Researcher: The target is a glutathione S-transferase family protein from Rhodospirillales, and the binder is a 66-residue minibinder.

Target sequence: MPLSVTARITSDMSEPRLRLRYSPTSPFVRKVMVFAHETGLIDRIELLPTDVWHPETDVRRDTPLGKVPALIMPDGLVVAESTLICDTLDHLHTGPRLFPEGEGRVAALRWLALGDGILTACVTRIIEGRYRAADAQQAWWLDRQITSIQATLDVLEAEADTLAAAPFSVGPLTIAVALSYLSFRYSGDAWPDTRPGLAAWHAEVQTRPSMRATEPPSA

Starting binder: GLDLDPDEFRNDPKKRSWLFKFMVFYYKYLQAVESGDPNPPDLDDYDGLSKEDMKELYQFAQDFFI

Predicted complex (target, then binder):
């Protein structure tokens, strides 16, 4: 006979945690962790510190992409790419979905793409600066990243009132993480100085428990 | 302060591993203190470093790692 209902309930209450390969400085990891906080799933996730740039990294045992974040499901399936991880988590809680259904979905996913685009451009700038010799760094390539970031921020500033009125779905969540990352890595860009609507929205969002709990603290 | 040379950590996998573990440790410590956690990570795990040196090393690690 199969296990009793009581044994199944006890097993579910102590079920194996989800496991996340993570780094405290990764913005795509922060996106997943903010999502996990907003959905009440954070306590089900065991964090596995992973330095993917380490010459002896074991990250490829879990993901051929060699990146964090990577979510390891209880059955051993590994989900990579921060948006797919968030979508996977969105099916594991009983609260309101952060990936909207219906007409609101396209608007939320568009904001997600803009936030992810900023993050990708930031990481591209960092990798060029850290892993290419100074005399081989390509100014035109760095300038292209900066242009994309600035153009995207200008679009978001123009939409700041609409953004502030929207639910904190996966799109606004990703923008919030992206804006925080810009301030963390590129304070000299001073993105809030010319974008007061977006700055006000971001300041409000930073008070959310999910954002406070995942902020890289100052020493 | 500490004499922190990024090339030393890039060129020695053991030093790189140590720095990353320290960064994760100190990140968790700071988060626990900010949230009022009664059981924060124990700084005595790194008793060879002063609190001032830990702060300096943490800032270096945040700048060093992607």

Modeller: All structures and binding effects here come from a model judging the interface in silico; none has been measured.

Researcher: With respect to the target, does the variant with phenylalanine 20 to methionine, glutamate 34 to arginine and phenylalanine 64 to leucine bind more tightly than the starting design?

Modeller: No; predicted binding is weaker, so the start remains the best design so far. In the binder's helix 2, Phe20 lies against the target's Ser23, Pro49, Thr50 and Asp51, while Met20 makes only light contact there. Arg34 gains a salt bridge with the target's Glu215, and residue 64 keeps its backbone hydrogen bond to the target's Arg130. My inference is that the slim methionine covers this patch less well than a broad ring, though the three changes aren't separated.

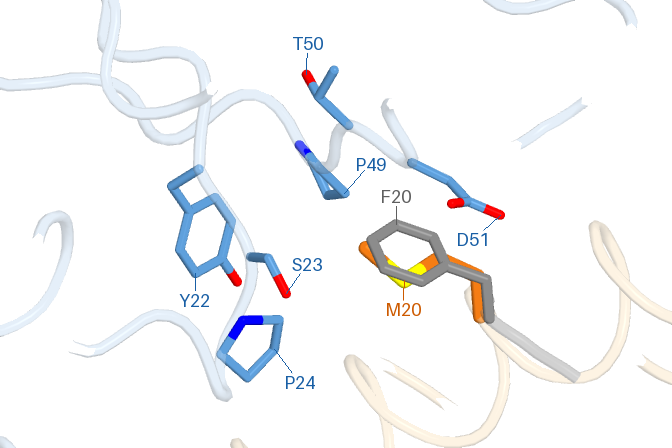
Phenylalanine 20 to methionine, with the old side chain gray, the new one orange and the target's Ser23, Pro49, Thr50 and Asp51 among the residues in blue. Dashes in these pictures mark polar contacts in a single prediction; the discussion ignores those that don't recur across predictions.

Researcher: Up, down or flat: how does the variant with arginine 16 to serine, phenylalanine 20 to leucine and phenylalanine 65 to glutamine affect binding?

Modeller: Down, and by a large predicted margin; the start is kept. Arg16, in helix 2, forms a salt bridge with the target's Asp51 and lies against Trp53 and His54. Phe65, in the binder's C-terminal loop, covers Asp51 and uses its backbone to hydrogen-bond the target's Arg130 and Arg185. The model can't place this variant reliably, so its new contacts can't be read. Serine has no charge to pair with Asp51, which probably contributes.

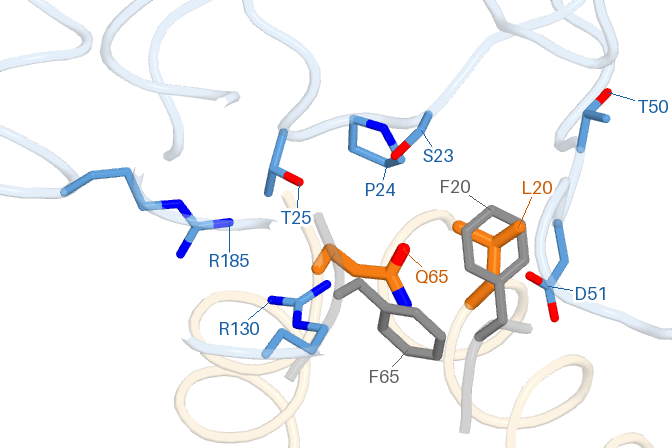
Phenylalanine 20 to leucine and phenylalanine 65 to glutamine, near the target's Ser23, Asp51, Arg130 and Arg185.

Researcher: Label the variant with phenylalanine 20 to tyrosine, lysine 21 to glutamate and glutamine 31 to alanine: gain, loss or neutral?

Modeller: Loss, the model predicts, and nothing is carried forward. Tyr20 stays against Pro49, Thr50 and Asp51 and adds hydrogen bonds to the target's Ser23 and the backbone of Thr50. Residue 21 has no steady target contact either way. Further along helix 2, Gln31 hydrogen-bonds the backbone of the target's Glu215 and rests on Pro217; Ala31 only grazes Pro217. Alanine is probably too short to hold that contact, but the changes came together.

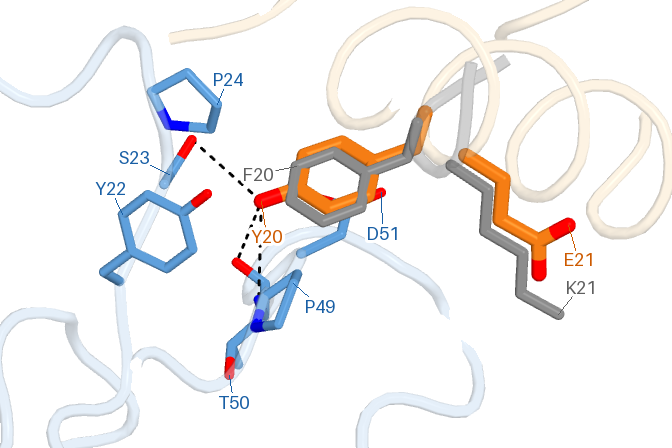
Phenylalanine 20 to tyrosine and lysine 21 to glutamate, near the target's Ser23, Pro49, Thr50 and Asp51.

Researcher: Would you expect tyrosine 26 to glycine, lysine 28 to serine and leucine 30 to glutamate to destabilise the complex?

Modeller: Yes, the complex is predicted to be less stable, so the start stands. All three positions are in helix 2. Leu30 sits on the target's Pro217, and Glu30 still does. Gly26 brushes Pro217, where Tyr26 had no steady contact, and Ser28 gives up a faint touch on Tyr22. Phe20 even picks up Pro24. One inference is that a charged glutamate suits nonpolar Pro217 less well than leucine.

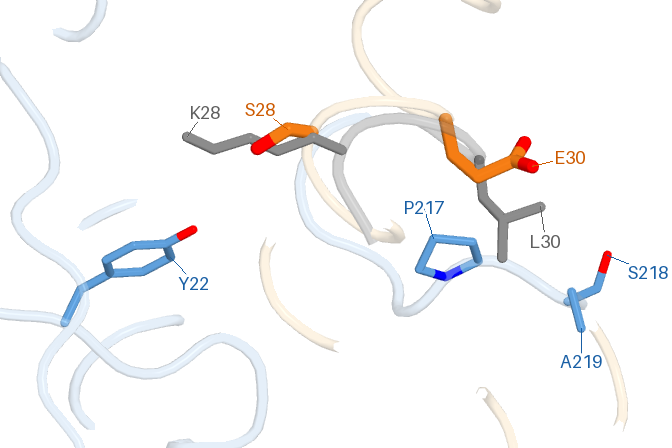
Leucine 30 to glutamate and lysine 28 to serine, near the target's Tyr22, Pro217, Ser218 and Ala219.

Researcher: Would ordering arginine 16 to tyrosine, tyrosine 26 to arginine, leucine 30 to phenylalanine and phenylalanine 65 to tyrosine give me a better binder than I have now?

Modeller: No, a much worse one by prediction, and the start is kept. Arg16's salt bridge with the target's Asp51, Leu30's contact with Pro217 and Phe65's cover over Asp51 are all at stake. The variant has no reliably modelled pose, so what replaces them is unknown. Tyrosine at 16 is aromatic but uncharged, so it likely can't stand in for arginine beside Asp51. The other changes may matter as much.

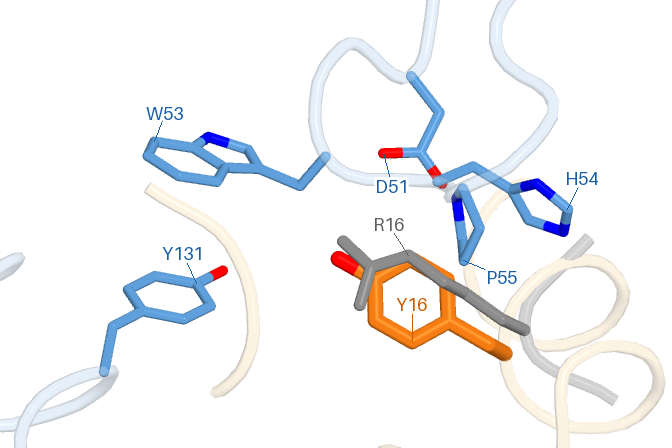
Arginine 16 to tyrosine, near the target's Asp51, Trp53, His54, Pro55 and Tyr131.

Researcher: Does the variant with arginine 16 to asparagine, serine 17 to phenylalanine, phenylalanine 20 to serine and phenylalanine 65 to leucine bind the target more tightly than the best design so far?

Modeller: No; binding is predicted to be far weaker, and the start remains in place. Besides the Arg16, Phe20 and Phe65 contacts, this variant alters Ser17, which hydrogen-bonds the target's His54 from helix 2. Again the modelled pose is too uncertain to show new contacts. Asparagine is polar but neutral, so the charge pairing with Asp51 is presumably lost; the share of each change can't be told.

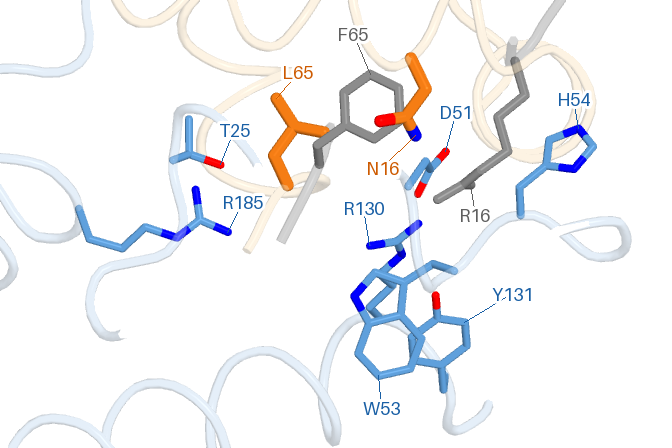
Phenylalanine 65 to leucine and arginine 16 to asparagine, near the target's Asp51, Trp53, His54, Arg130 and Arg185.

Researcher: Up, down or flat for proline 13 to glutamine, serine 17 to threonine and glutamine 62 to glutamate?

Modeller: Down, in the model's estimate, so none of these is kept. Yet the contacts mostly survive. Gln13, in helix 2, keeps its backbone hydrogen bond to the target's His54 and its contact with Pro55, and adds Glu56. Thr17 still hydrogen-bonds His54. In helix 3, Glu62 stays against Phe184, with its backbone bonded to Arg185. The binder's Tyr58 does lose Ala219, but these contacts don't really explain the drop.

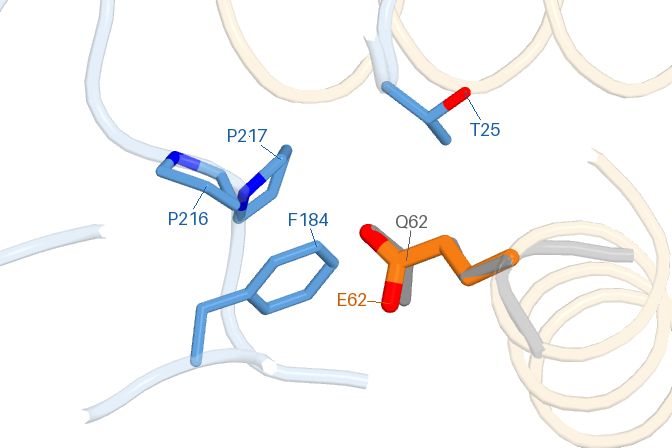
Glutamine 62 to glutamate, near the target's Thr25, Phe184, Pro216 and Pro217.

Researcher: Gain, loss or neutral: glutamine 31 to asparagine, glutamine 62 to leucine and phenylalanine 64 to valine?

Modeller: Neutral; predicted binding is about the same, and the start is still the reference. Asn31 loses the hydrogen bond to Glu215's backbone but stays on the target's Pro217. Leu62 keeps both the Phe184 contact and the backbone bond to Arg185. Val64 only skims Arg130, and the binder's Arg10 moves against that same arginine, placing two positive charges close together. Either these shifts matter little or they offset one another.

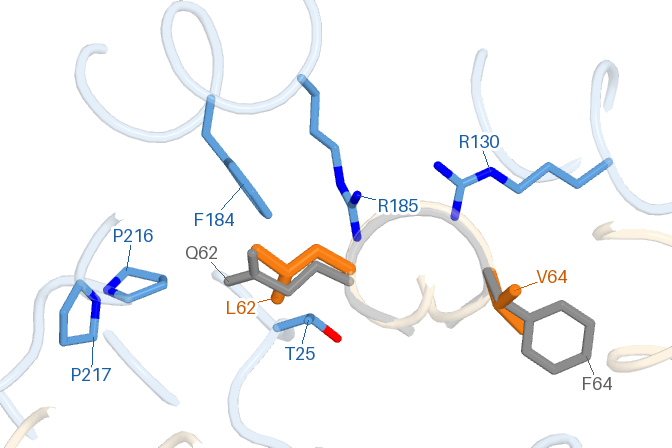
Glutamine 62 to leucine and phenylalanine 64 to valine, near the target's Arg130, Phe184, Arg185 and Pro217.

Researcher: Would you expect phenylalanine 20 to isoleucine, glutamate 34 to arginine and phenylalanine 65 to glutamine to destabilise the complex?

Modeller: Yes, severely, according to the prediction; the start is unchanged. Phe20 and Phe65 both contact the target's Asp51, from helix 2 and the C-terminal loop, and both rings go at once. No trustworthy pose emerges, so I can't say whether Arg34 reaches Glu215 here. Losing the two rings' bulk is a plausible cause, not an isolated one.

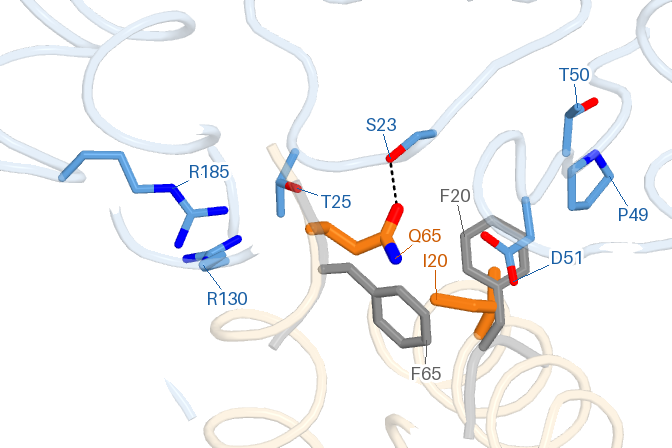
Phenylalanine 65 to glutamine and phenylalanine 20 to isoleucine, near the target's Ser23, Pro49, Asp51, Arg130 and Arg185.

Researcher: Would ordering arginine 16 to isoleucine, valine 24 to phenylalanine and aspartate 63 to glutamine give me a better binder?

Modeller: No, a far worse one is expected, so the start stays. Here the pose can be read. Ile16 merely skims the target's Asp51, and the contacts with Trp53 and His54 are gone. Phe24, in helix 2, keeps Pro49 but trades Pro24 for Tyr22. Gln63, in helix 3, retains its backbone bond to Arg130. Ser17 also loses its hydrogen bond to His54. The missing salt bridge at 16 is the likeliest reason, though position 24 shifted too.

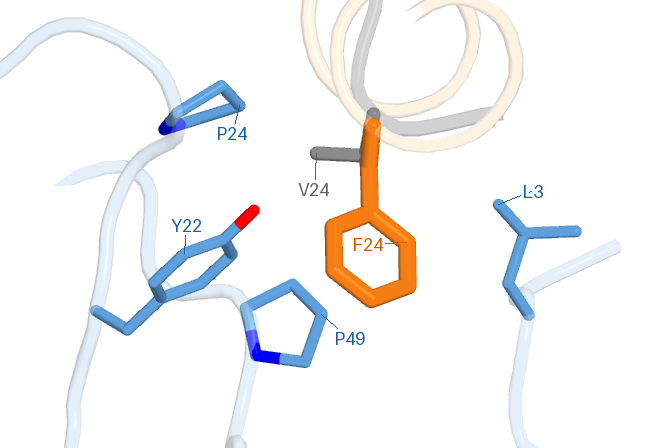
Valine 24 to phenylalanine, near the target's Leu3, Tyr22, Pro24 and Pro49.

Researcher: Does the variant with leucine 30 to glutamate, glutamine 31 to asparagine and phenylalanine 65 to proline bind more tightly than the best design so far?

Modeller: No; it is predicted to bind far more weakly, and the start holds. Leu30 and Gln31 both rest on the target's Pro217, while Phe65 bonds Arg130 and Arg185 through its backbone. The model loses confidence in the pose, hiding any new contacts. Proline has no backbone N–H to offer a hydrogen bond, so it may suit position 65 poorly, but the other two changes cloud the picture.

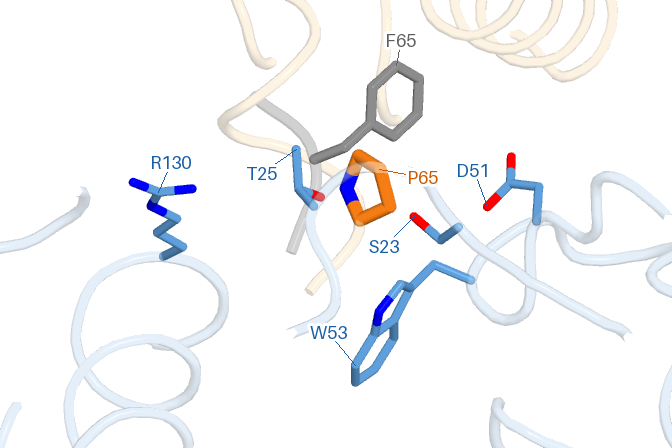
Phenylalanine 65 to proline, near the target's Ser23, Thr25, Asp51, Trp53 and Arg130.

Researcher: Up, down or flat: serine 17 to lysine, methionine 23 to phenylalanine and phenylalanine 64 to isoleucine?

Modeller: Up, by prediction, and all three changes are carried forward. Phe23, in helix 2, covers the same target residues as Met23 did, Pro24 and Thr25. Lys17 gives up the hydrogen bond to His54 and just grazes it, while Ile64 keeps the backbone bond to Arg130. Arg16 adds a hydrogen bond to the target's Tyr131, and Phe20 exchanges Ser23 for Pro24. An aromatic ring against Pro24 is a reasonable explanation, but the changes aren't separated.

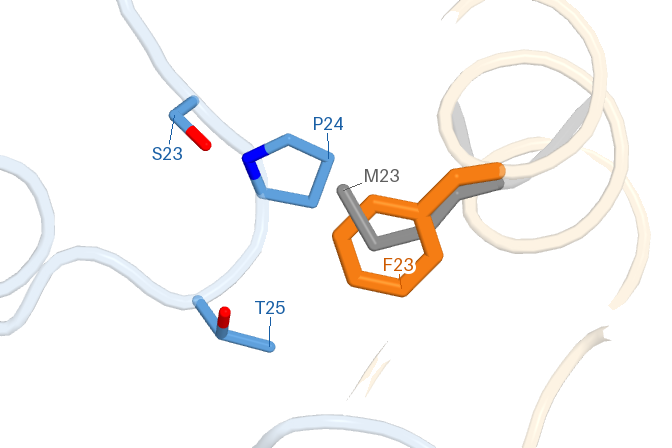
Methionine 23 to phenylalanine, near the target's Ser23, Pro24 and Thr25.

Researcher: On that new best, is tyrosine 27 to isoleucine, glutamine 62 to leucine, aspartate 63 to tyrosine and phenylalanine 65 to glutamine a gain, a loss or neutral?

Modeller: Loss, the model says, so the best design so far is unaltered. Tyr27, in helix 2, hydrogen-bonds the backbone of the target's Pro24 and covers Pro24, Pro216 and Pro217. Ile27 keeps Pro24 and Pro217 only. Tyr63 drops the link to Arg130; Gln65 leaves Asp51 for Ile126 and Arg185; Leu62 holds its place. Isoleucine can't make tyrosine's side-chain hydrogen bond, which may be part of the cost.

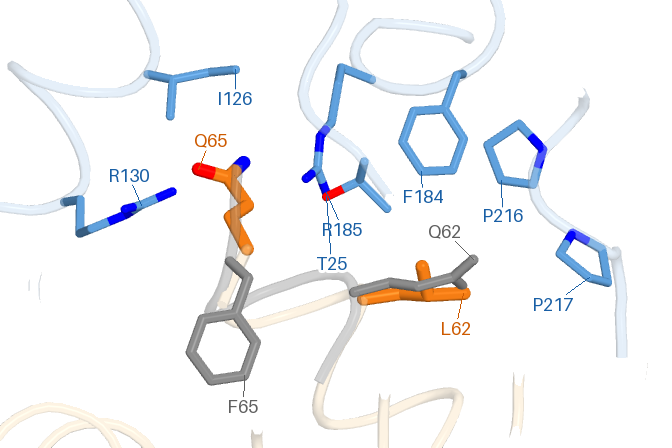
Phenylalanine 65 to glutamine and glutamine 62 to leucine, near the target's Ile126, Arg130, Phe184, Arg185 and Pro217.

Researcher: Would you expect arginine 10 to isoleucine, glutamate 34 to arginine, methionine 54 to phenylalanine and glutamine 62 to arginine to destabilise the complex?

Modeller: No, the complex is predicted to be more stable, and all four changes join the best design so far. In helix 1, Ile10 lies against the target's Arg130 and Tyr131, where Arg10 had crowded Arg130 with a matching charge. Arg34 hydrogen-bonds the backbones of Arg212, Ala213 and Glu215. Arg62 keeps Phe184 and Arg185 and adds the backbone of Pro217. Phe54 has no steady target contact. Relief of charge repulsion at Arg130 probably helps, but nothing isolates it.

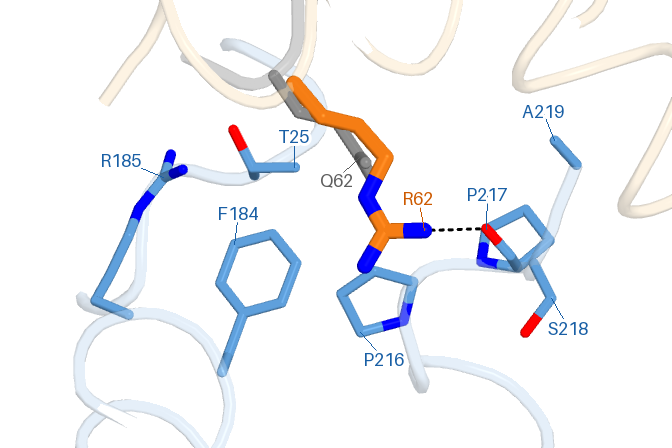
Glutamine 62 to arginine, near the target's Phe184, Arg185, Pro216, Pro217 and Ser218.

Researcher: Would ordering leucine 30 to arginine, arginine 34 to proline, glutamine 59 to asparagine and arginine 62 to alanine improve on that?

Modeller: No, a much worse binder is predicted, and the best design so far stays. Arg30 only skims the target's Ser218 and Ala219, losing Leu30's hold on Pro217. Pro34 touches nothing steadily. Ala62 keeps its backbone bond to Arg185 and meets Pro217, but loses Phe184. Asn59 does settle on Ala219. Proline and alanine lack the polar side chains that reached the target's backbone, a likely but unseparated cause.

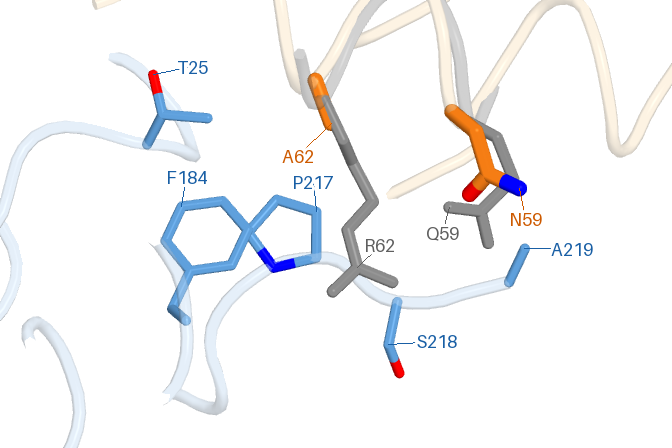
Arginine 62 to alanine and glutamine 59 to asparagine, near the target's Phe184, Pro217, Ser218 and Ala219.

Researcher: Does the variant with arginine 16 to lysine, arginine 34 to tyrosine and phenylalanine 65 to methionine bind more tightly?

Modeller: No; predicted binding is far weaker, and nothing is adopted. Lys16 keeps the salt bridge with the target's Asp51 and the contact with His54, but loses Trp53 and Tyr131. Tyr34 has no steady contact. Met65 no longer covers Asp51, though its backbone bonds Thr25 and Arg185. Charge alone may therefore not be enough at 16, but the losses at 34 and 65 leave that open.

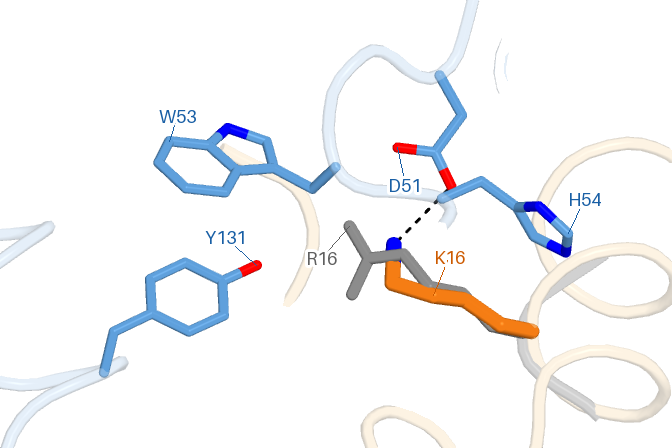
Arginine 16 to lysine, near the target's Asp51, Trp53, His54 and Tyr131.

Researcher: Up, down or flat for phenylalanine 20 to tyrosine, arginine 34 to leucine and lysine 55 to tyrosine?

Modeller: Down, with a large predicted loss; the best design so far remains. Tyr20 gains hydrogen bonds to Ser23 and to the backbones of Tyr22 and Thr50, but gives up Pro24. Leu34 rests on the target's Pro217 and no longer bonds the three backbones Arg34 reached. Tyr55, in helix 3, stays on Ala219 as Lys55 did. Leucine's inability to hydrogen-bond is a likely factor.

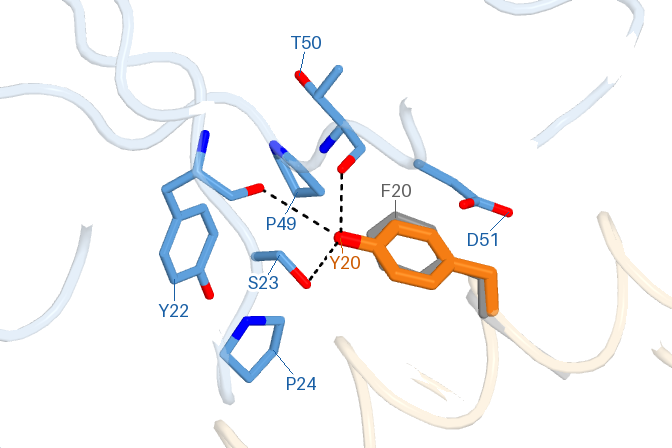
Phenylalanine 20 to tyrosine, near the target's Tyr22, Ser23, Pro24, Pro49, Thr50 and Asp51.

Researcher: Gain, loss or neutral: arginine 16 to histidine, arginine 34 to lysine, arginine 62 to glutamine and aspartate 63 to threonine?

Modeller: Loss, and a large one by prediction, so none is kept. His16, Lys34 and Thr63 all end without steady target contact. Gln62 finds the backbone of Ser218 but loses Phe184, Arg185 and Pro217. With so many anchors gone together, weaker binding is unsurprising, though no single change can be blamed.

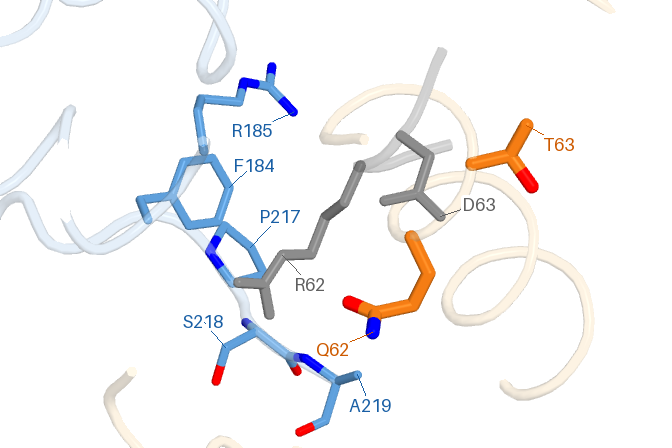
Arginine 62 to glutamine and aspartate 63 to threonine, near the target's Phe184, Arg185, Pro217 and Ser218.

Researcher: Which design is the overall best?

Modeller: The one carrying isoleucine 10, lysine 17, phenylalanine 23, arginine 34, phenylalanine 54, arginine 62 and isoleucine 64. It is predicted to bind far better than the start.

Best binder: GLDLDPDEFINDPKKRKWLFKFFVFYYKYLQAVRSGDPNPPDLDDYDGLSKEDFKELYQFARDIFI

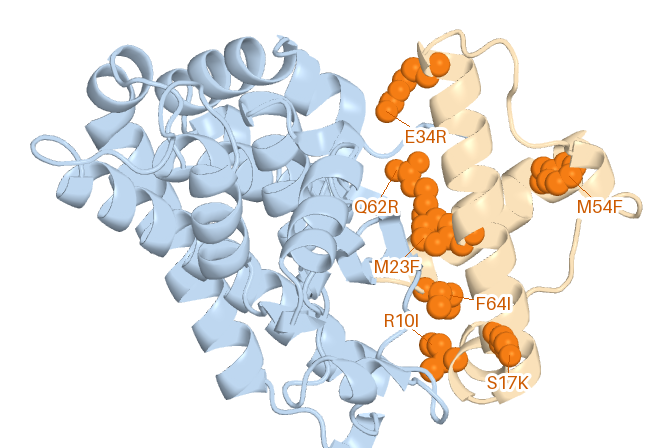
The whole final complex, with the target pale blue, the binder pale orange and the side chains that differ from the start shown as orange spheres.

Researcher: So what does this target want from a binder?

Modeller: The predictions favor arginine at 16, paired with the target's Asp51 and lying against Trp53 and His54. Every replacement tried there, even lysine, came with a large loss, always alongside other changes. They also favor phenylalanine at 20 and 65 around Asp51. No variant that replaced either one improved, including those with tyrosine.

Against the target's proline-rich surface, the best design uses phenylalanine 23, valine 24, tyrosine 27 and leucine 30. Glutamate, arginine and phenylalanine at 30 all accompanied losses, so leucine is the safer choice.

At the edge, long side chains that hydrogen-bond the target's backbone look useful: arginine at 34 and 62. Arginine 34 didn't rescue variants that also changed Phe20, and proline, tyrosine, leucine and lysine there all came with large losses. Position 62 seems more tolerant, since leucine appeared once in a neutral variant. Near the target's Arg130, a neutral residue such as isoleucine 10 looks preferable to another positive charge, and aspartate 63 is best left alone.

What to avoid, then, is losing the charge at 16, trimming the rings at 20 and 65, or putting charge at 30. Because every variant combined several changes, these are leanings, not proven rules for single residues.